The binder covered a mostly helical surface on a thioredoxin family protein from Bacillaceae, where two helices and their adjoining loops present a nonpolar patch rimmed by glutamines and basic side chains. None of these binders was made or assayed, so all structures and outcomes are computed predictions.

Target sequence: MIQEVNQQQLIQRIFKREQAVIFFHTPLCGTCKLANQMLEIALAVFSDQEKPMVLSGNINQMPTTAKQWKVKSVPCLAFLEDGKLVKMLYSFRTVDHIYGEIKKFYK

Starting binder, a 78-residue minibinder: GDEEERIDEAVNILIKLDDIVSDLIDALEDGDEDGIDKAKDKLREIHEAIKDDEEIQDRFADYLQDDEVRAIWKEIVS

Modelled complex:
Amino acid sequence: MIQEVNQQQLIQRIFKREQAVIFFHTPLCGTCKLANQMLEIALAVFSDQEKPMVLSGNINQMPTTAKQWKVKSVPCLAFLEDGKLVKMLYSFRTVDHIYGEIKKFYK
Amino acid sequence: GDEEERIDEAVNILIKLDDIVSDLIDALEDGDEDGIDKAKDKLREIHEAIKDDEEIQDRFADYLQDDEVRAIWKEIVS
């Protein structure tokens, strides 16, 4: 489902070249709460066999990530392949859109 | 085991690199030439710590995403 990570845990996954989708948020962010709810609904559509691993991180505690990946705003979804950022999605639009983007990424 | 220790050591070094990169990006934005030079010296120390392990070097290079930071790192490791 969604696993909260800190900067060290994110660095470990990047270092291990893991595939991941990362939801970035900040405290006291109303749009982040809505986006998180949409993301949880989208993830519930996946079967157990297709179970994606989605990470969640407080971008205020990850300043280097914010700077290096040029994170413009939260909420957003970052897509990592082989330890590299390959896509950043700022518009959540609908649950179907989020589901489609994650499904396409994990195939 | 020995592989687990190698990975733990590399992650600890990468965390130090992460802090240096944050300072370097700030110094670049501010035009702080002393800050840039200090960050470069620290990056040389990071490179010395990993220079004998090509896999670790490749993973560190992949971690760096900022274009200016990447250019500086390439200069240091060349």

The binder's first and third helices surrounded target Ile11, Ile14 and Phe15, while binder Asp26 and Asp62 formed salt bridges at the rim. Each variant was built on the best design so far and compared with it.

The Asp62Ala/Tyr63Glu change seemed to hurt predicted binding badly, leaving no reliable pose. In the binder's third helix, Asp62 had paired with target Arg17 and Lys84, and Tyr63 had rested on target Ile11 and Ile14. Removing a complementary charge and placing a carboxylate against nonpolar side chains could each have been costly.

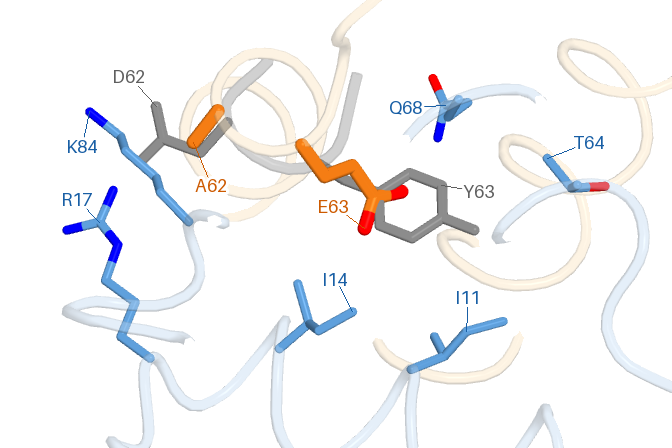
Asp62Ala/Tyr63Glu laid onto the earlier pose near target Ile11, Ile14, Arg17 and Lys84, with old side chains gray, new ones orange and target residues blue. Here and below, any dashes link polar atoms that lie close in one sampled model; only those that persist from model to model count as bonds in the text.

Ala10Phe/Asp18Gln was predicted to fare far worse than the best design so far and could not be placed confidently. In the first helix, Ala10 had touched target Phe15, where a bulky ring may not fit. Asp18 had hydrogen-bonded to target Gln7 and Thr64, an arrangement that the longer, neutral glutamine might not reproduce.

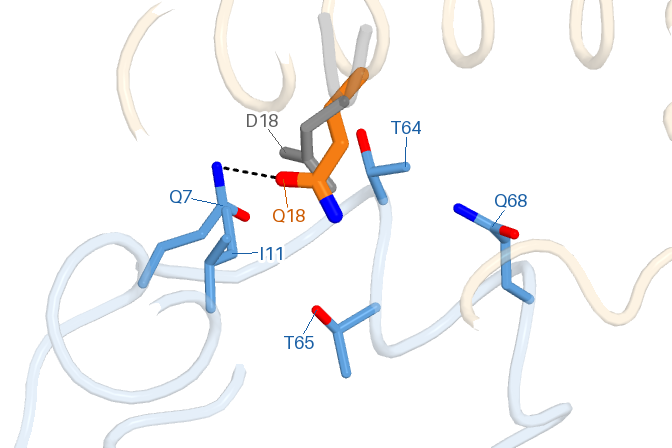
Asp18Gln beside target Gln7, Ile11 and Thr64.

Introducing Asp62Lys/Asp66Phe was expected to lower binding. Lys62 gave up salt bridges to target Arg17 and Lys84 for one to target Asp82, while Phe66, in a binder loop, settled against target Gln68 and Lys70. The added packing perhaps could not repay a charge reversal beside two basic residues.

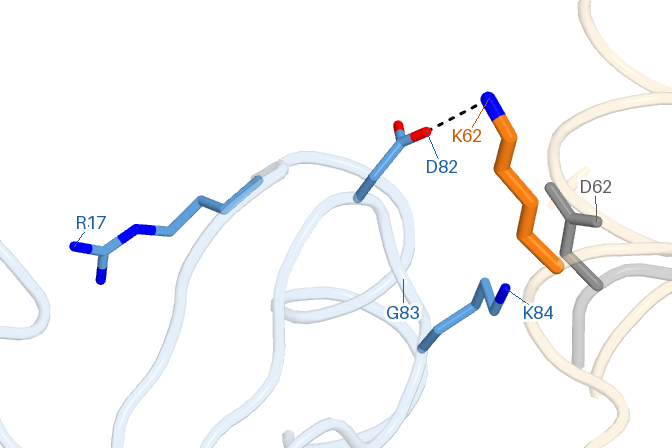
Asp62Lys with target Arg17, Asp82 and Lys84.

Next modeled was Ile15Val/Asp19Tyr, which appeared to leave binding about the same and was not kept. Val15 preserved the first helix's contact with target Gln8 and also touched target Ile11. Tyr19, like the aspartate before it, only grazed target Gln7, suggesting that a large ring had little to do there.

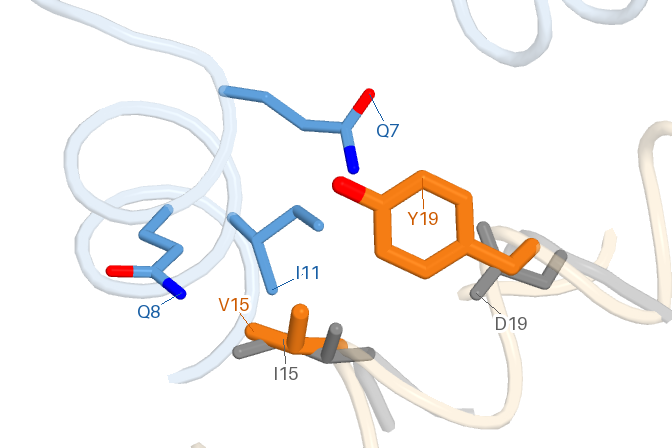
Ile15Val/Asp19Tyr near target Gln7, Gln8 and Ile11.

The Ile7Gln/Ile25Gln change seemed to weaken predicted binding, and the pose became uncertain. These first-helix isoleucines had lain against target Phe15 and Lys67, respectively. A polar amide is probably a poorer partner for an aromatic ring or for the hydrocarbon stem of a lysine.

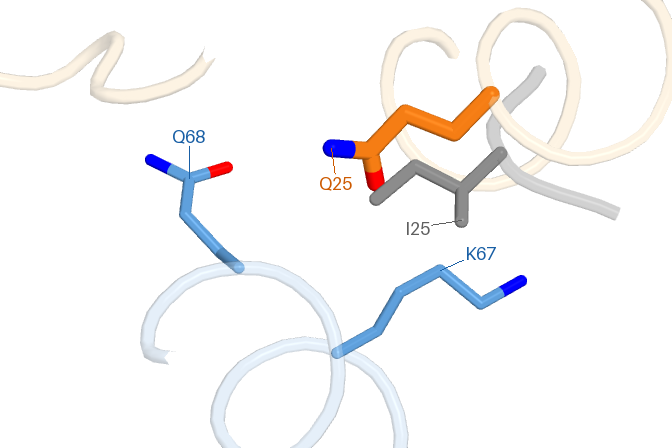
Ile25Gln beside target Lys67 and Gln68.

For Phe60Leu/Tyr63Phe, predicted binding fell below that of the best design so far. Leu60 lost the third-helix contact that phenylalanine had made with target Phe15, although binder Arg59 now leaned on target Arg17. Phe63 retained the packing on target Ile11 and Ile14 and the backbone hydrogen bond to target Gln68. Whether the lost ring or the lost hydroxyl mattered was unresolved.

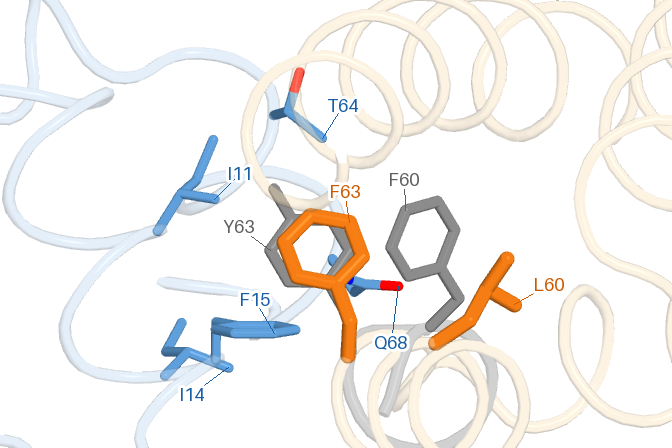
Phe60Leu/Tyr63Phe with target Ile11, Ile14, Phe15 and Gln68.

Introducing Ser22Gln/Arg59Gln was predicted to lower binding sharply, with no dependable pose. Binder Ser22 had hydrogen-bonded to target Lys67. Binder Arg59 had lain against target Phe15 and hydrogen-bonded to its backbone, a double role that may need arginine's reach and may outweigh repulsion from nearby target Arg17.

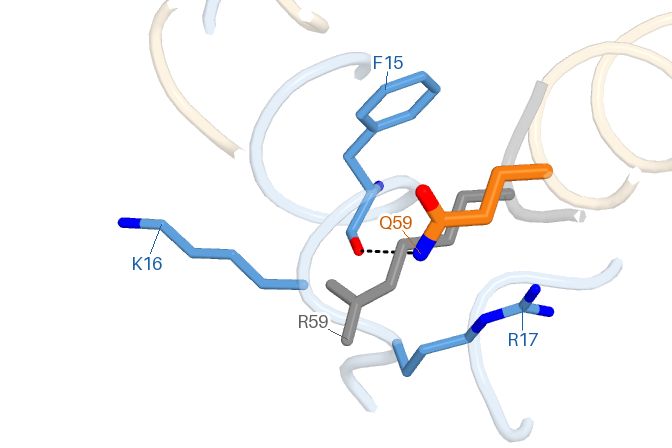
Arg59Gln near target Phe15, Lys16 and Arg17.

When Ile25Val/Arg59Leu was modeled, it appeared to impair binding severely, again without a trustworthy pose. Valine shortened the side chain that had met target Lys67, and leucine could not donate a side-chain hydrogen bond to the backbone of target Phe15. Both replacements of Arg59 thus accompanied large losses, though neither was made alone.

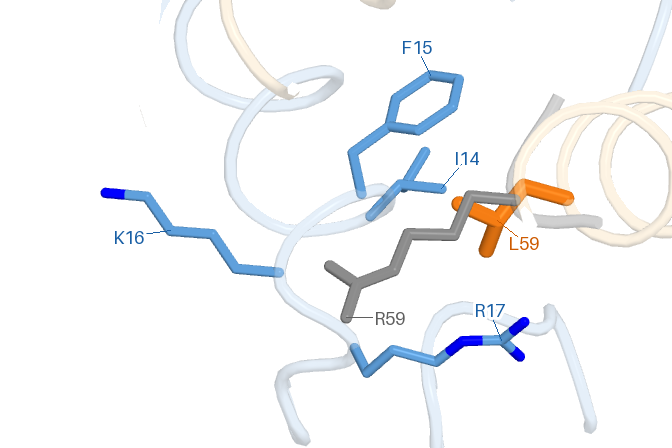
Arg59Leu near target Ile14, Phe15 and Arg17.

The Val11Ile/Ser22Leu change seemed to help predicted binding, and it was carried forward. Binder Ile11 kept valine's contacts with target Gln12 and Phe15. Further along the first helix, Leu22 traded serine's hydrogen bond for packing across target Pro63, Thr64 and Lys67, and binder Glu29 gained a salt bridge to that lysine. These additions plausibly outweighed the loss of binder Asp18's hydrogen bond to target Gln7 and binder Gln65's packing on target Gln68.

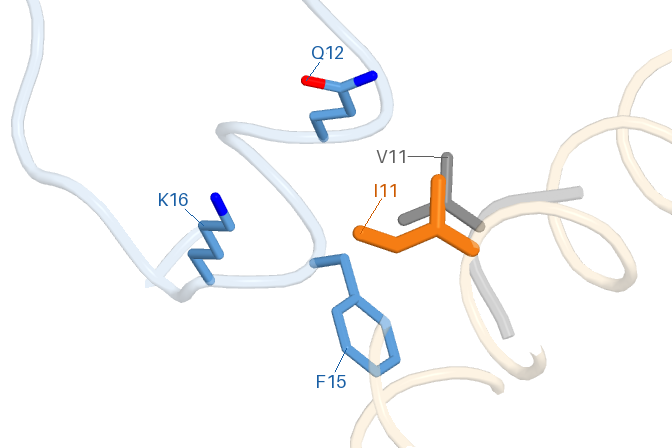
Val11Ile with target Gln12, Phe15 and Lys16.

Ala49Leu/Gln57Met was predicted to bind better than the best design so far and took its place. These positions, in the second and third helices, made no lasting contact with the target before or after, so the contacts did not explain the gain. Better packing within the binder was one untested possibility.

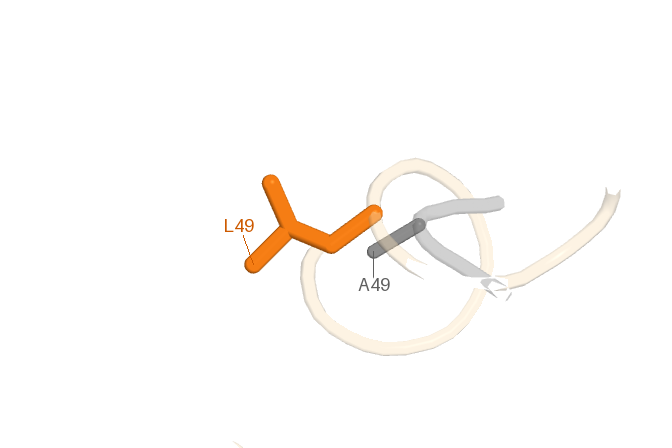
Ala49Leu, with no target residue close enough to be drawn.

Introducing Asp26Tyr/Tyr63Trp was expected to reduce binding. Tyr26 replaced a salt bridge to target Lys67 with packing, and binder Leu22 lost touch with that lysine. Trp63 stayed on target Ile14 but exchanged target Ile11 for Thr64. Although binder Gln65 gained a hydrogen bond to target Trp69, the larger rings seemed to displace more useful interactions.

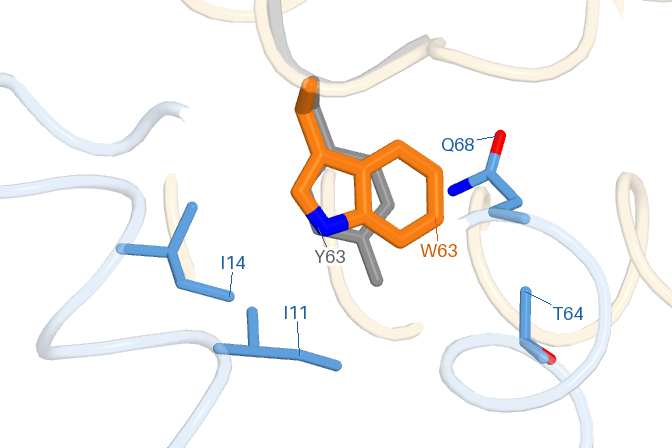
Tyr63Trp among target Ile11, Ile14, Thr64 and Gln68.

The next variant modeled, Leu14Lys/Asp18Ala, appeared to impair binding greatly and yielded no convincing pose. Binder Leu14 had sat against target Ile11 and Phe15, where burying a charge would probably be costly. One turn along the helix, alanine removed the carboxylate that had hydrogen-bonded to target Thr64.

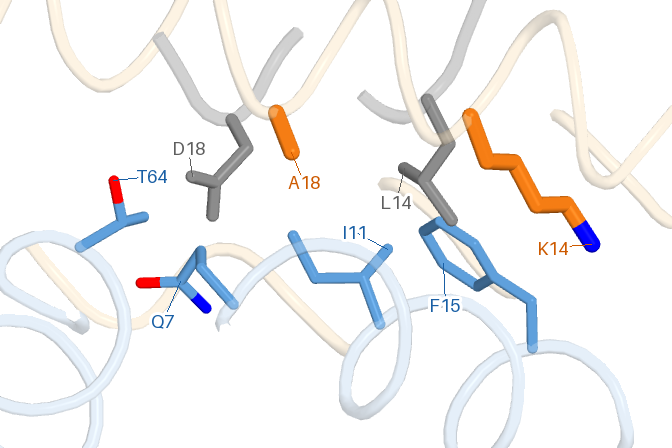
Leu14Lys/Asp18Ala near target Gln7, Ile11, Phe15 and Thr64.

The Asp58Glu/Phe60His change seemed to improve predicted binding, giving a new best design so far. Asp58, in the third helix, had scarcely reached target Arg17, whereas glutamate, one methylene longer, formed a salt bridge with it. His60 only brushed target Phe15, and binder Ile56 also eased away from that ring. The salt bridge was the likelier source of the gain, and close packing from position 60 looked dispensable in this setting.

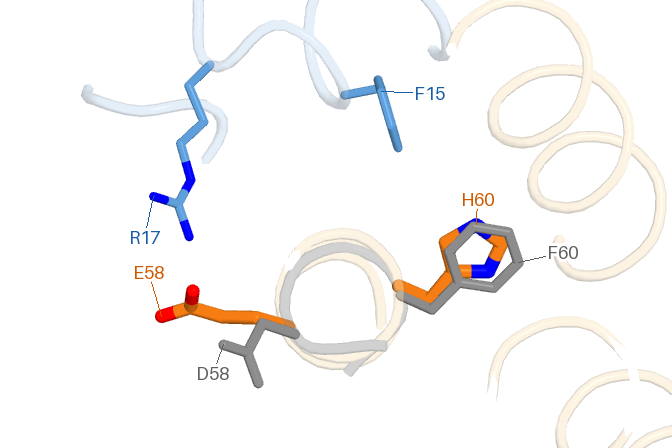
Asp58Glu/Phe60His with target Phe15 and Arg17.

For Ile11Met/Asp66Ser, predicted binding was far poorer than for the best design so far. Binder Met11 still met target Gln12 and Phe15 and extended to Lys16, while Ser66 remained marginal and binder Arg59 stopped packing on target Arg17. These small shifts hardly explained so large a drop, although flexible methionine may fit less well than branched valine or isoleucine.

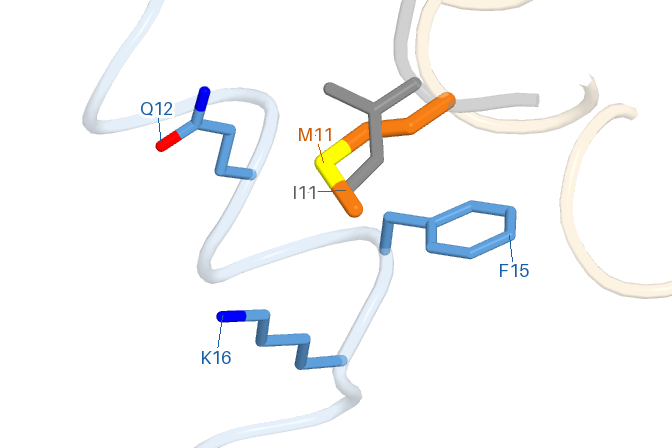
Ile11Met beside target Gln12, Phe15 and Lys16.

Introducing Leu14Tyr/Ile56Thr was predicted to lower binding steeply. Tyr14 added target Ile14 to leucine's partners, target Ile11 and Phe15, but neighboring binder Ile15 lost its contact with target Ile11. Thr56, like isoleucine, lay almost out of reach of target Phe15. Tyrosine may have crowded the patch, or threonine may have unsettled the binder's third helix.

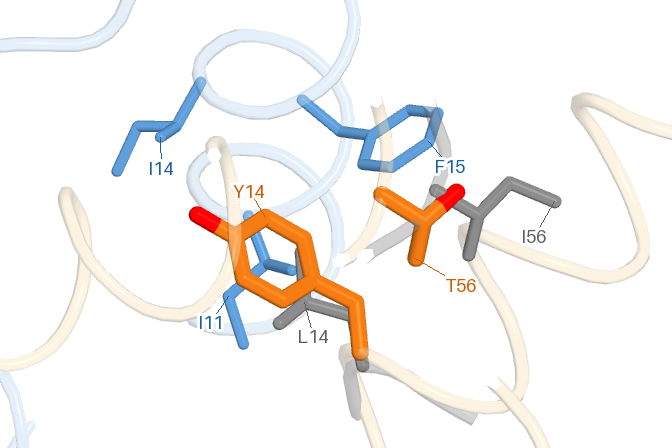
Leu14Tyr/Ile56Thr with target Ile11, Ile14 and Phe15.

Modeling Ile7Glu/Gln65Glu suggested that it impaired binding substantially. Glu7 put a charge against target Phe15. In the binder loop, Glu65 lost the backbone hydrogen bond to target Gln68 and lay against target Trp69 and Leu85. Other contacts rearranged, with binder Tyr63 gaining a hydrogen bond to target Gln7 but leaving target Ile11, and binder Asp62 parting from target Arg17. Two carboxylates on nonpolar surfaces were a plausible cause.

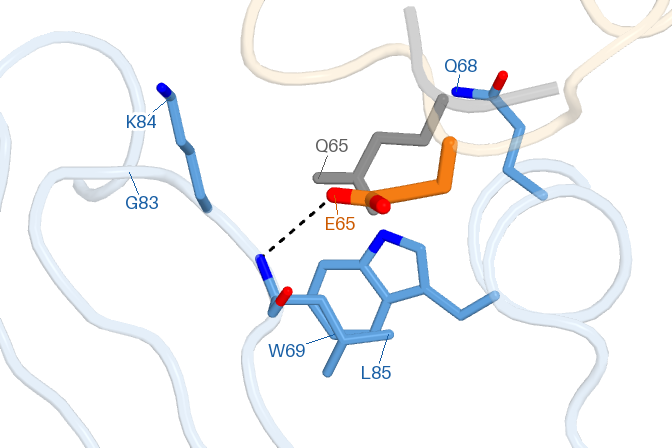
Gln65Glu near target Gln68, Trp69 and Leu85.

The best design overall carried Val11Ile/Ser22Leu/Ala49Leu/Gln57Met/Asp58Glu/Phe60His. It was predicted to bind far better than the starting binder, with a confidently modeled interface.

Final binder: GDEEERIDEAINILIKLDDIVLDLIDALEDGDEDGIDKAKDKLREIHELIKDDEEIMERHADYLQDDEVRAIWKEIVS

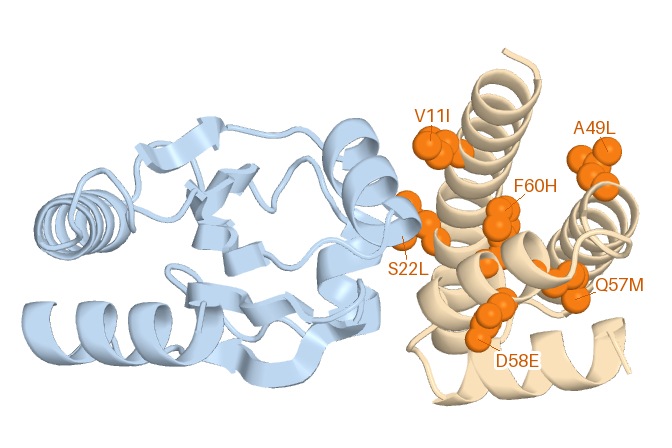
The final complex, with the target pale blue, the binder pale orange and side chains that differ from the start as orange spheres.

Because mutations came in pairs, preferences at single positions remain inferences. The predictions favored covering target Ile11, Ile14 and Phe15 with binder Ile7, Ile11, Leu14 and Tyr63, a small Ala10, and Arg59 reaching the backbone of target Phe15. Along the target's other helix, they favored binder Asp18 for hydrogen bonding to target Thr64, and aliphatic side chains at binder positions 21, 22 and 25. At the basic rim, they favored acids long enough to reach their partners: binder Asp26 and Glu29 for target Lys67, Glu58 for target Arg17, and Asp62 for target Arg17 and Lys84. They argued against putting charges, amides or oversized rings in place of the snug nonpolar residues, and against giving up binder Asp18, Arg59 or the rim's salt bridges.